# Designing a minibinder for a Chironomini thioesterase domain-containing protein

The target is a thioesterase domain-containing protein from Chironomini.

Target sequence: MSAKKGFELLKNISVYLKNTETYDRVLSSLKFIDGGDGKATAELTLKPEHLNKMGGLHGGLSSTIVDSVTTFALMTKDIENIRSGVSVDLHLTFLKGAKENDEILIQANTIRCGRTLAFLECEIRNKKDNSLLVKGAHTKFVGQN

Starting binder sequence: MSEFESEETRKRKLKEAEKMLKALVKEIYKEAKENGNDNKEEIEEAIPFAAIFVKKMFLQPRR

In silico complex, binder last:
């Protein structure tokens, strides 16, 4: 079942995030709770390393979350031919802050994946009240050559 | 040009791939044990998938 394989891919990504020494390790605490078929849903509890100097969710981390989690969602679209692509455009609207120990819900979706371009979207919400914190859009080049 | 990666970079990528594959196999067995000892078919499917993942993440050239 391709949906089961898609979520298995996200579990492998979680192991990668926990074991990498690259910049991606800033996402080591992500927990995937659902995904596959071009979608990924994850949670993150905000700790000091995720915060800006004002004590809120760091905008750079939000950008990294949208960039990476939409890419993970895209990777679940075709398990037999996994594509991650190269970013062409990344756009975030920052709507509301979140504080230490808040749990954020990250929902990423593949809007369309053609031969050359993939169009991805992401929302980050606070779990306690379902308020929208960040709305993101990500366009990736997925063509070959 | 891109083919002439430094020997140091190539060795680092291979070492990271080995480390990741070991971590994935360990997690596959841990999860199988938590779900029951009779998950041999799930393990046999998960290990090749983990290898494909490691190849894609660490051993594929950039576009």
């Amino acid at each position: 079942m391709s949906a089961k394989k898609g979520f298995e891919l996200l579990k492998n990504i979680s192991v990668y995030l926990k074991n990498t020494e690259t910049y991606d390790r800033v996402l080591s605490s992500l927990k995937f709770i659902d995904g596959g078929d071009g979608k990924a849903t994850a949670e993150l509890t905000l700790k000091p390393e995720h915060l800006n100097k004002m004590g809120g969710l760091h905008g750079g981390l939000s950008s990294t979350i949208v960039d990476s989690v939409t890419t993970f969602a895209l990777m679940t679209k075709d398990i037999e031919n996994i594509r991650s692509g190269v970013s062409v455009d990344l756009h975030l609207t920052f709507l509301k802050g979140a504080k230490e120990n808040d749990e954020i819900l990250i929902q990423a979706n593949t809007i369309r994946c053609g031969r050359t371009l993939a169009f991805l979207e992401c929302e980050i919400r606070n779990k306690k009240d379902n308020s929208l914190l960040v709305k993101g859009a990500h366009t990736k080049f997925v063509g070959q050559n | 040009m891109s083919e002439f990666e430094s020997e140091e970079t190539r060795k680092r990528k291979l070492k990271e791939a080995e480390k990741m594959l070991k971590a994935l196999v360990k997690e596959i067995y841990k999860e199988a044990k938590e779900n029951g000892n009779d998950n041999k078919e799930e393990i046999e499917e998960a290990i090749p998938f983990a290898a494909i993942f490691v190849k894609k993440m660490f051993l594929q050239p950039r576009r």

All structures and binding effects here, however plausible, are computed rather than measured.

## Candidate 1: R12S and M20S

Both replacements fall in the binder's first helix, where R12 has no lasting target contact and M20 rests against target V15 and Y16. Predicted binding worsens sharply, and the variant cannot be placed reliably on the target. Serine is probably too small and polar to cover that hydrophobic patch, although either change could contribute.

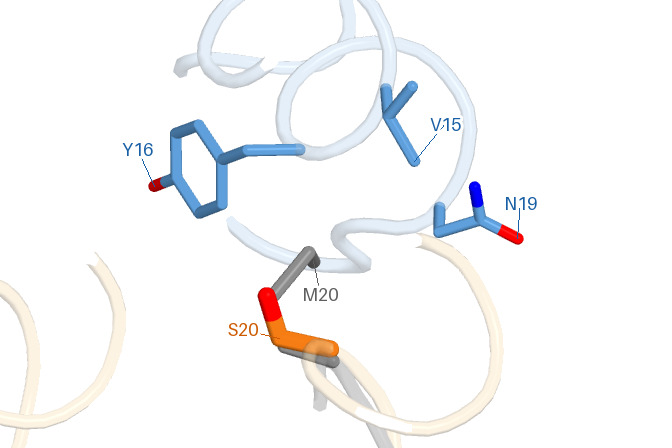
M20S near target V15, Y16 and N19, with the old side chain gray, the new one orange and target residues blue. These views use one predicted model apiece and draw its polar contacts as dashes; the text follows the consensus of the predictions, so the two can differ.

## Candidate 2: K19H and K56D

Binder K19, in the first helix, grazes target N19 and E21, while K56, in the second, lies against target I82. Relative to the best design so far, the pair makes the predicted interaction neither stronger nor weaker. H19 has no lasting contact, while D56 stays against I82 and hydrogen bonds to its backbone. Small gains and losses may cancel, and neither replacement is kept.

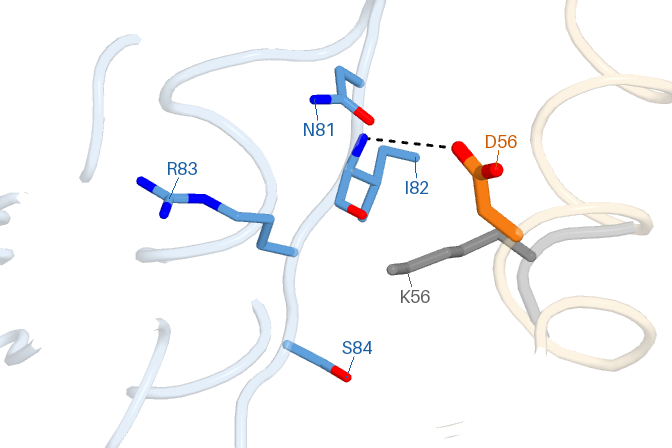
K56D beside target N81, I82, R83 and S84.

## Candidate 3: F49H and F53I

In the binder's second helix, F49 contacts target E8 and L9, and F53 contacts target L9, N12, I13 and Y16. This variant is predicted to bind far more weakly, and its position on the target becomes uncertain. A more polar ring and a smaller side chain together probably cover this largely hydrophobic surface poorly.

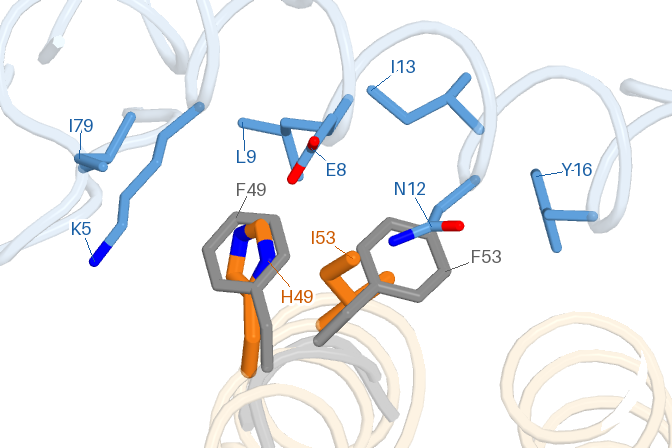
F49H and F53I with target K5, E8, L9, N12, I13, Y16 and I79.

## Candidate 4: F53Y and R63G

Binder F53 sits among target L9, N12, I13 and Y16, and the terminal R63 hydrogen bonds to the backbone of target G143. With both replaced, the binder is expected to hold the target more loosely. No reliable bound arrangement emerges. The added hydroxyl, the missing arginine or both could be responsible.

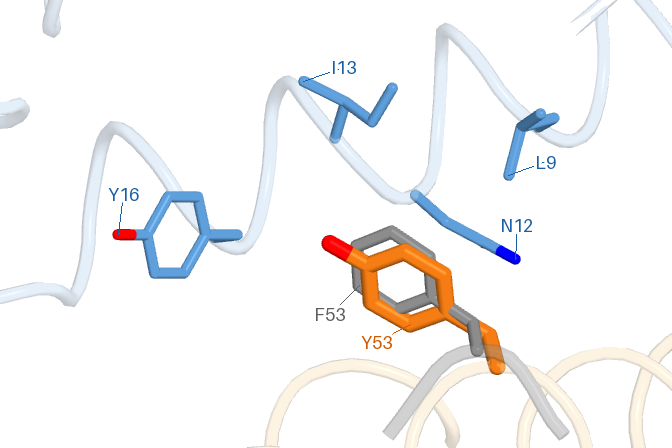
F53Y among target L9, N12, I13 and Y16.

## Candidate 5: R12T

Binder R12, which has no persistent target contact, now changes alone. The predicted interaction is essentially unaffected, and the replacement is not kept. T12 makes no lasting contact either. This points toward M20S as the main cost in candidate 1, though threonine is an imperfect stand-in for serine.

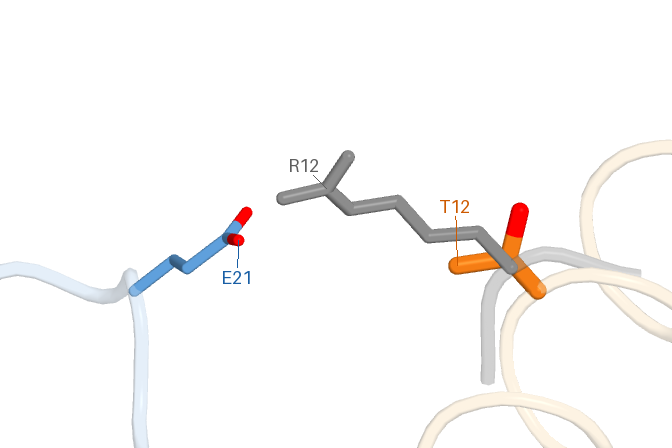
R12T shown with target E21.

## Candidate 6: I52R and K56H

In the binder's second helix, I52 has no steady partner and K56 leans on target I82. Predicted binding improves, and this becomes the best design so far.

R52 forms a salt bridge with target E80. H56 lies against target I82 and R83 and hydrogen bonds to S84, while binder K19 gains a hydrogen bond to the backbone of target N19. Arginine's long, positive side chain suits an exposed glutamate, and histidine can both pack and hydrogen bond. Better engagement of this target loop likely explains the gain, but the credit cannot be divided.

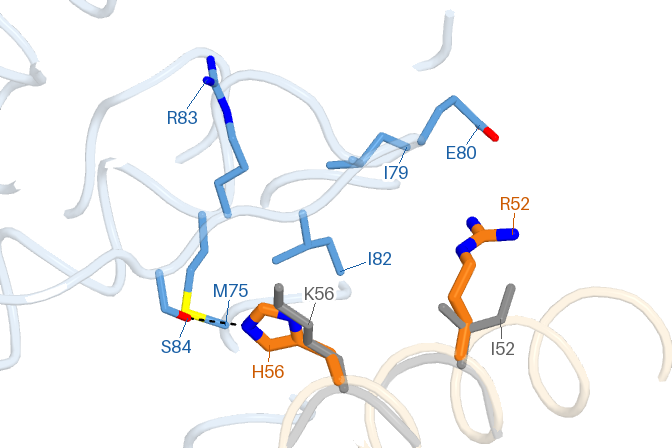
I52R and K56H with target M75, I79, E80, I82, R83 and S84.

## Candidate 7: L24V

Binder L24, in the first helix, touches target N12 and V15. Relative to the best design so far, valine leaves the predicted interaction about as strong, so leucine stays. V24 reaches the same partners. Binder F49 gains contact with target I79, while M20 loses target V15 and K19 loses its hydrogen bond. Leucine's extra bulk apparently adds little.

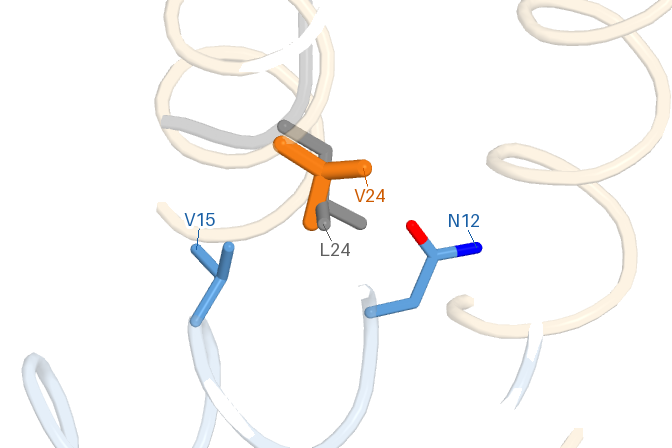
L24V beside target N12 and V15.

## Candidate 8: L24Q and A46K

Binder L24 rests on target N12 and V15, and A46, in the second helix, has no lasting contact. The variant is predicted to bind more tightly, and both replacements are carried forward.

Q24 keeps leucine's contacts and hydrogen bonds to both the side chain and backbone of N12, a natural pairing for an amide. K46 lies against the oppositely charged target E8. Binder E31, F49 and F53 gain packing with target K11, K5 and M75, respectively. These additions seem to outweigh the loss of binder K19's hydrogen bond and of a salt bridge between binder E45 and target K5.

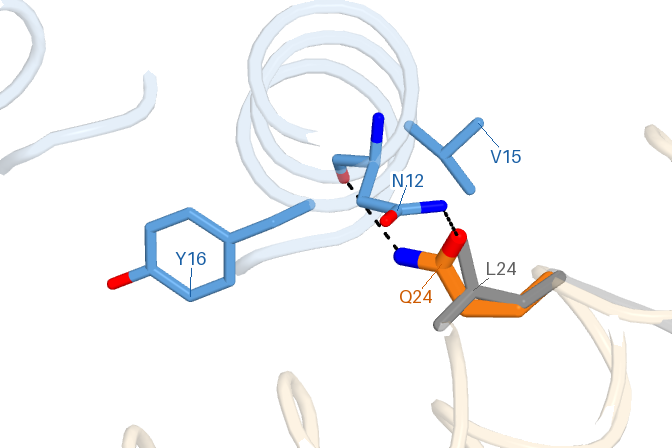
L24Q beside target N12, V15 and Y16.

## Candidate 9: Q24L

Binder Q24, hydrogen bonded to target N12 and touching V15, returns to leucine while K46 remains. This binder is expected to hold the target more loosely, so glutamine stays.

L24 touches both residues but cannot make the side-chain hydrogen bonds. Binder E31 and F49 lose their packing with target K11 and K5, and binder K46 comes near the like-charged K11. The reversal isolates a contribution from glutamine, probably through its bonds to N12.

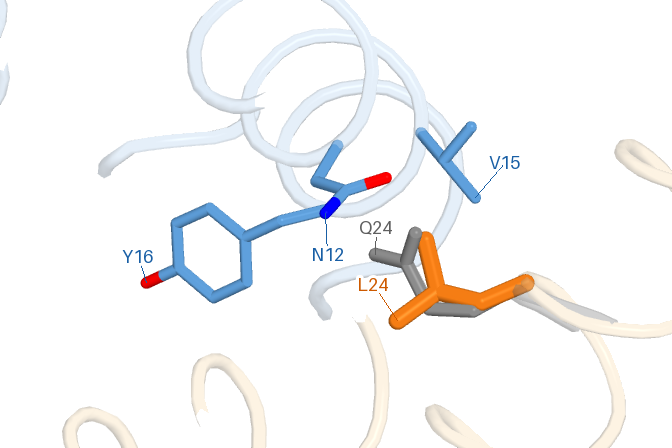
Q24L with target N12, V15 and Y16.

## Candidate 10: A50P and F53W

In the binder's second helix, A50 just brushes target N12, and F53 contacts target L9, N12, I13, Y16 and M75. The predicted interaction suffers badly, with no dependable placement of the binder. Proline lacks the backbone NH that a helix uses for hydrogen bonding, and tryptophan may overfill the site. Either could explain the result.

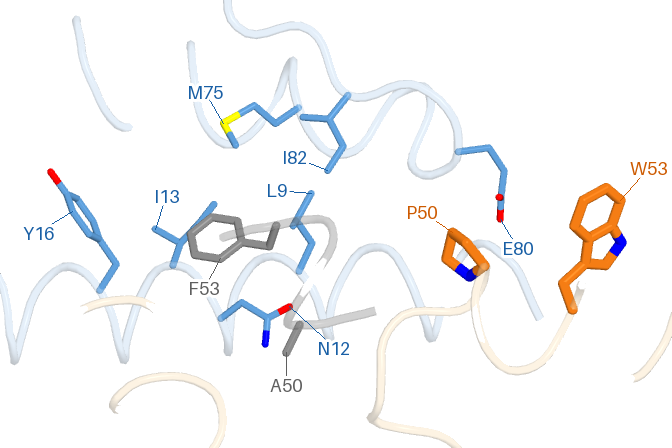
A50P and F53W, overlaid on the earlier design's pose, with target L9, N12, I13, Y16, M75, E80 and I82.

## Candidate 11: F53Y

This replacement adds only a hydroxyl to binder F53, the ring among target L9, N12, I13, Y16 and M75. Predicted binding worsens greatly.

Y53 retains the same partners, and binder K46 approaches target K11, so the contacts hardly explain a loss this large. Plausibly the hydroxyl is crowded, or shielded from water without a hydrogen-bond partner. A site closely fitted to phenylalanine would also agree with the earlier variants carrying isoleucine, tyrosine or tryptophan here.

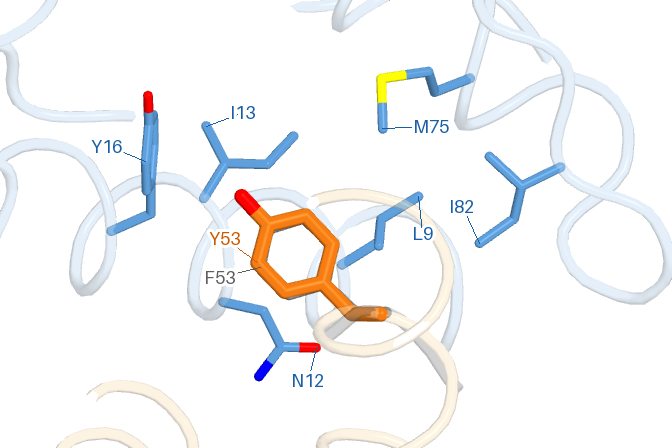
F53Y among target L9, N12, I13, Y16, M75 and I82.

## Candidate 12: Q24L and E27I

Binder Q24 hydrogen bonds to target N12, and both it and E27, a helical turn away, touch target V15. Relative to the best design so far, the pair makes the predicted interaction much weaker.

Both new residues still touch V15, but the bonds to N12 disappear, along with the packing of binder E31 on target K11 and binder F49 on target K5. Since Q24L alone costs less, E27I appears to add a penalty, which its contacts do not explain.

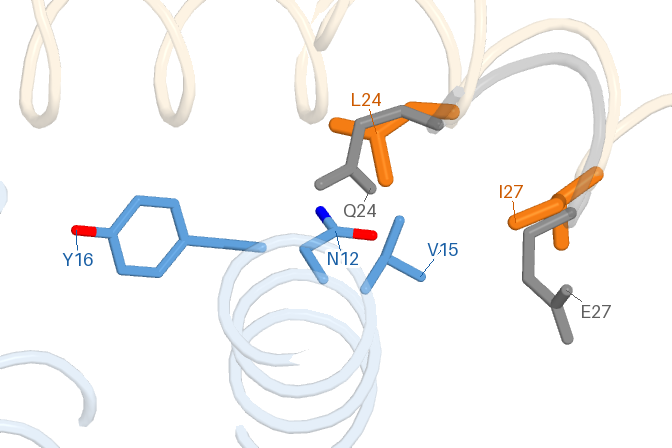
Q24L and E27I with target N12, V15 and Y16.

## Candidate 13: E27L and Q60Y

Binder E27 lies against target V15, while Q60, in the binder's tail, has no regular partner. The variant is predicted to bind far more weakly. L27 keeps the V15 contact, Y60 finds no steady partner, and binder E31 loses its packing with target K11. The cause is unclear, but two variants now suggest that position 27 prefers glutamate to a hydrophobic residue, perhaps because it is partly exposed to water.

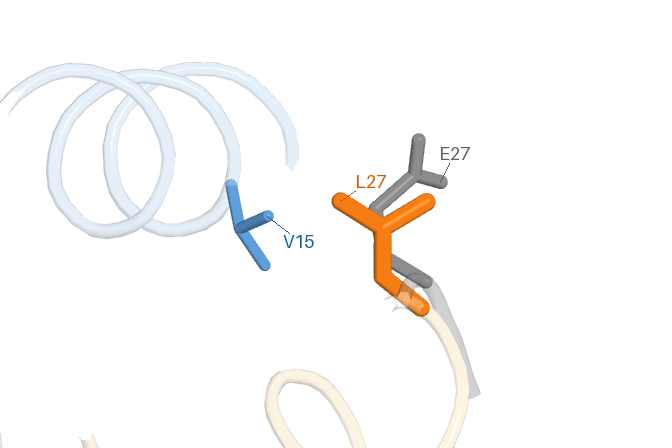
E27L beside target V15.

## Candidate 14: F49Y and F53E

Binder F49 now contacts target K5 and I79, and F53 occupies the site formed by target L9, N12, I13, Y16 and M75. With these replacements the binder is expected to hold the target much more loosely, and its placement is uncertain. Burying glutamate's charge among hydrophobic residues is a likely cost, though Y49 may contribute.

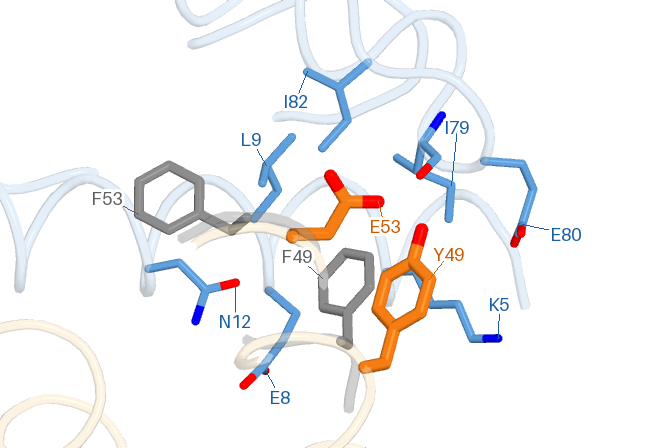
F49Y and F53E, overlaid on the earlier design's pose, with target K5, E8, L9, N12, I79, E80 and I82.

## Candidate 15: A23L and R62N

Binder A23, in the first helix, only skims target V15 and N19, and R62, in the tail, has no lasting contact. The predicted interaction benefits, and this becomes the best design so far.

L23 reaches far enough to rest against N19, and binder R52 adds packing with target E80. N62 still has no steady partner. Leucine filling a gap is a reasonable explanation, although neither replacement is tested alone.

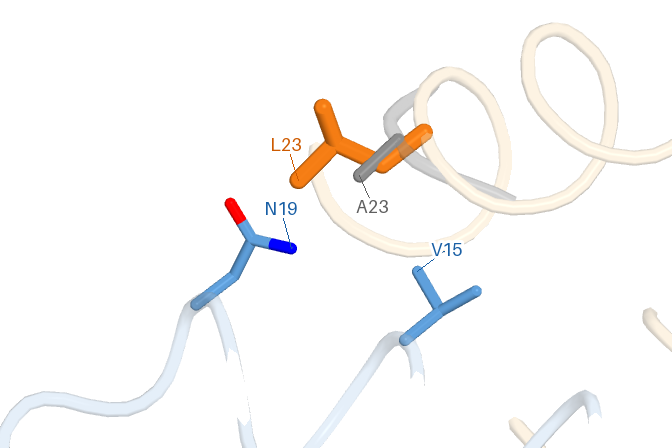
A23L beside target V15 and N19.

## Candidate 16: Q24F and E42T

Binder Q24 hydrogen bonds to target N12, and E42, in the second helix, forms a salt bridge with target K4. Predicted binding worsens steeply.

F24 touches target N12 and V15 without hydrogen bonding, and T42 loses hold of K4. Binder E27 and E31 also lose packing. New contacts from binder K19, M20 and F49 apparently cannot make up for removing polar anchors from both helices.

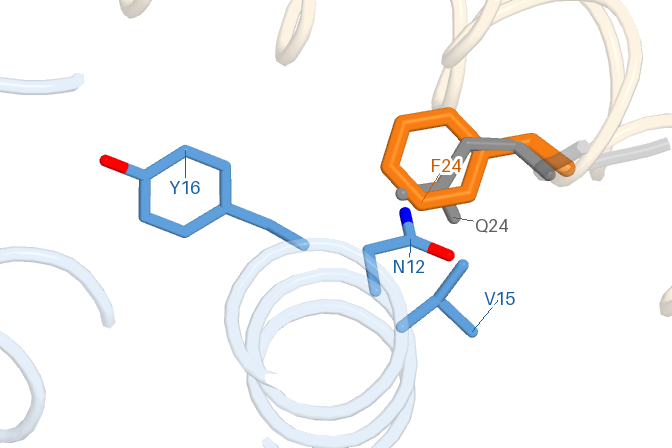
Q24F with target N12, V15 and Y16.

## Candidate 17: F49I

Binder F49, one turn from F53, rests against target K5 and I79. Relative to the best design so far, isoleucine makes the predicted interaction stronger, and it is kept.

I49 retains those partners and adds target E8 and L9. Binder R52 gains a hydrogen bond to the backbone of target I79, although binder K46 loses a salt bridge with E8. A compact, branched side chain seems to fit here better than a flat ring.

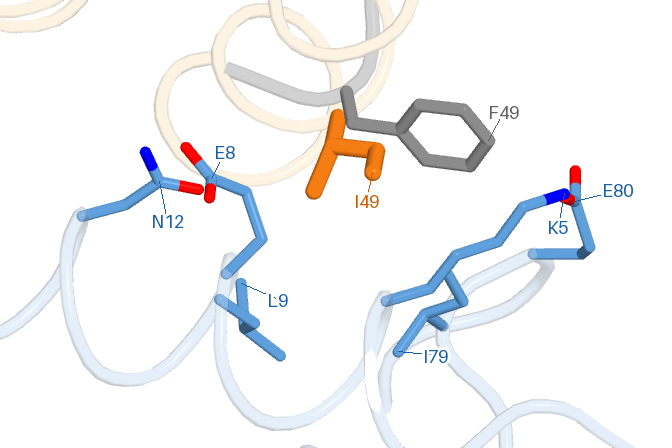
F49I among target K5, E8, L9, N12, I79 and E80.

## The final design

Candidate 17 is the best overall, carrying A23L, L24Q, A46K, F49I, I52R, K56H and R62N. It is predicted to bind far better than the starting design, with a confidently modelled interface.

Final binder sequence: MSEFESEETRKRKLKEAEKMLKLQVKEIYKEAKENGNDNKEEIEEKIPIAARFVKHMFLQPNR

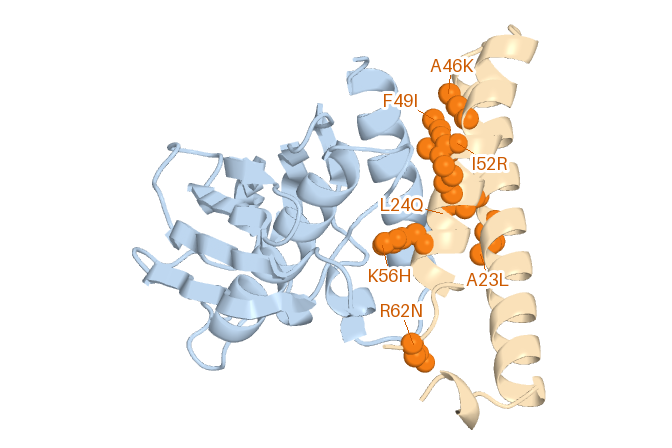
The final complex, with the target pale blue, the binder pale orange and side chains that differ from the start as orange spheres.

## What this target wants from a binder

The predictions favor a closely fitted hydrophobic center. Binder F53 fills the site formed by target L9, N12, I13, Y16 and M75, with isoleucine at 49 beside it, while M20, M57 and F58 cover target Y16. At the edge, leucine at 23 reaches target N19.

Around this center, they favor polar side chains with matching partners. The clearest is glutamine at 24, hydrogen bonding to target N12. Arginine at 52 and histidine at 56, supported as a pair, engage the target loop from I79 to S84. Binder E31 and E42 form salt bridges with target K11 and K4, and K46 lies against target E8.

The predictions argue against replacing F53, even with tyrosine, and against giving up the hydrogen bonds at 24. With less certainty, because these changes come in pairs, they also disfavor serine at 20, hydrophobic residues at 27, loss of the charge at 42 and proline in the second helix.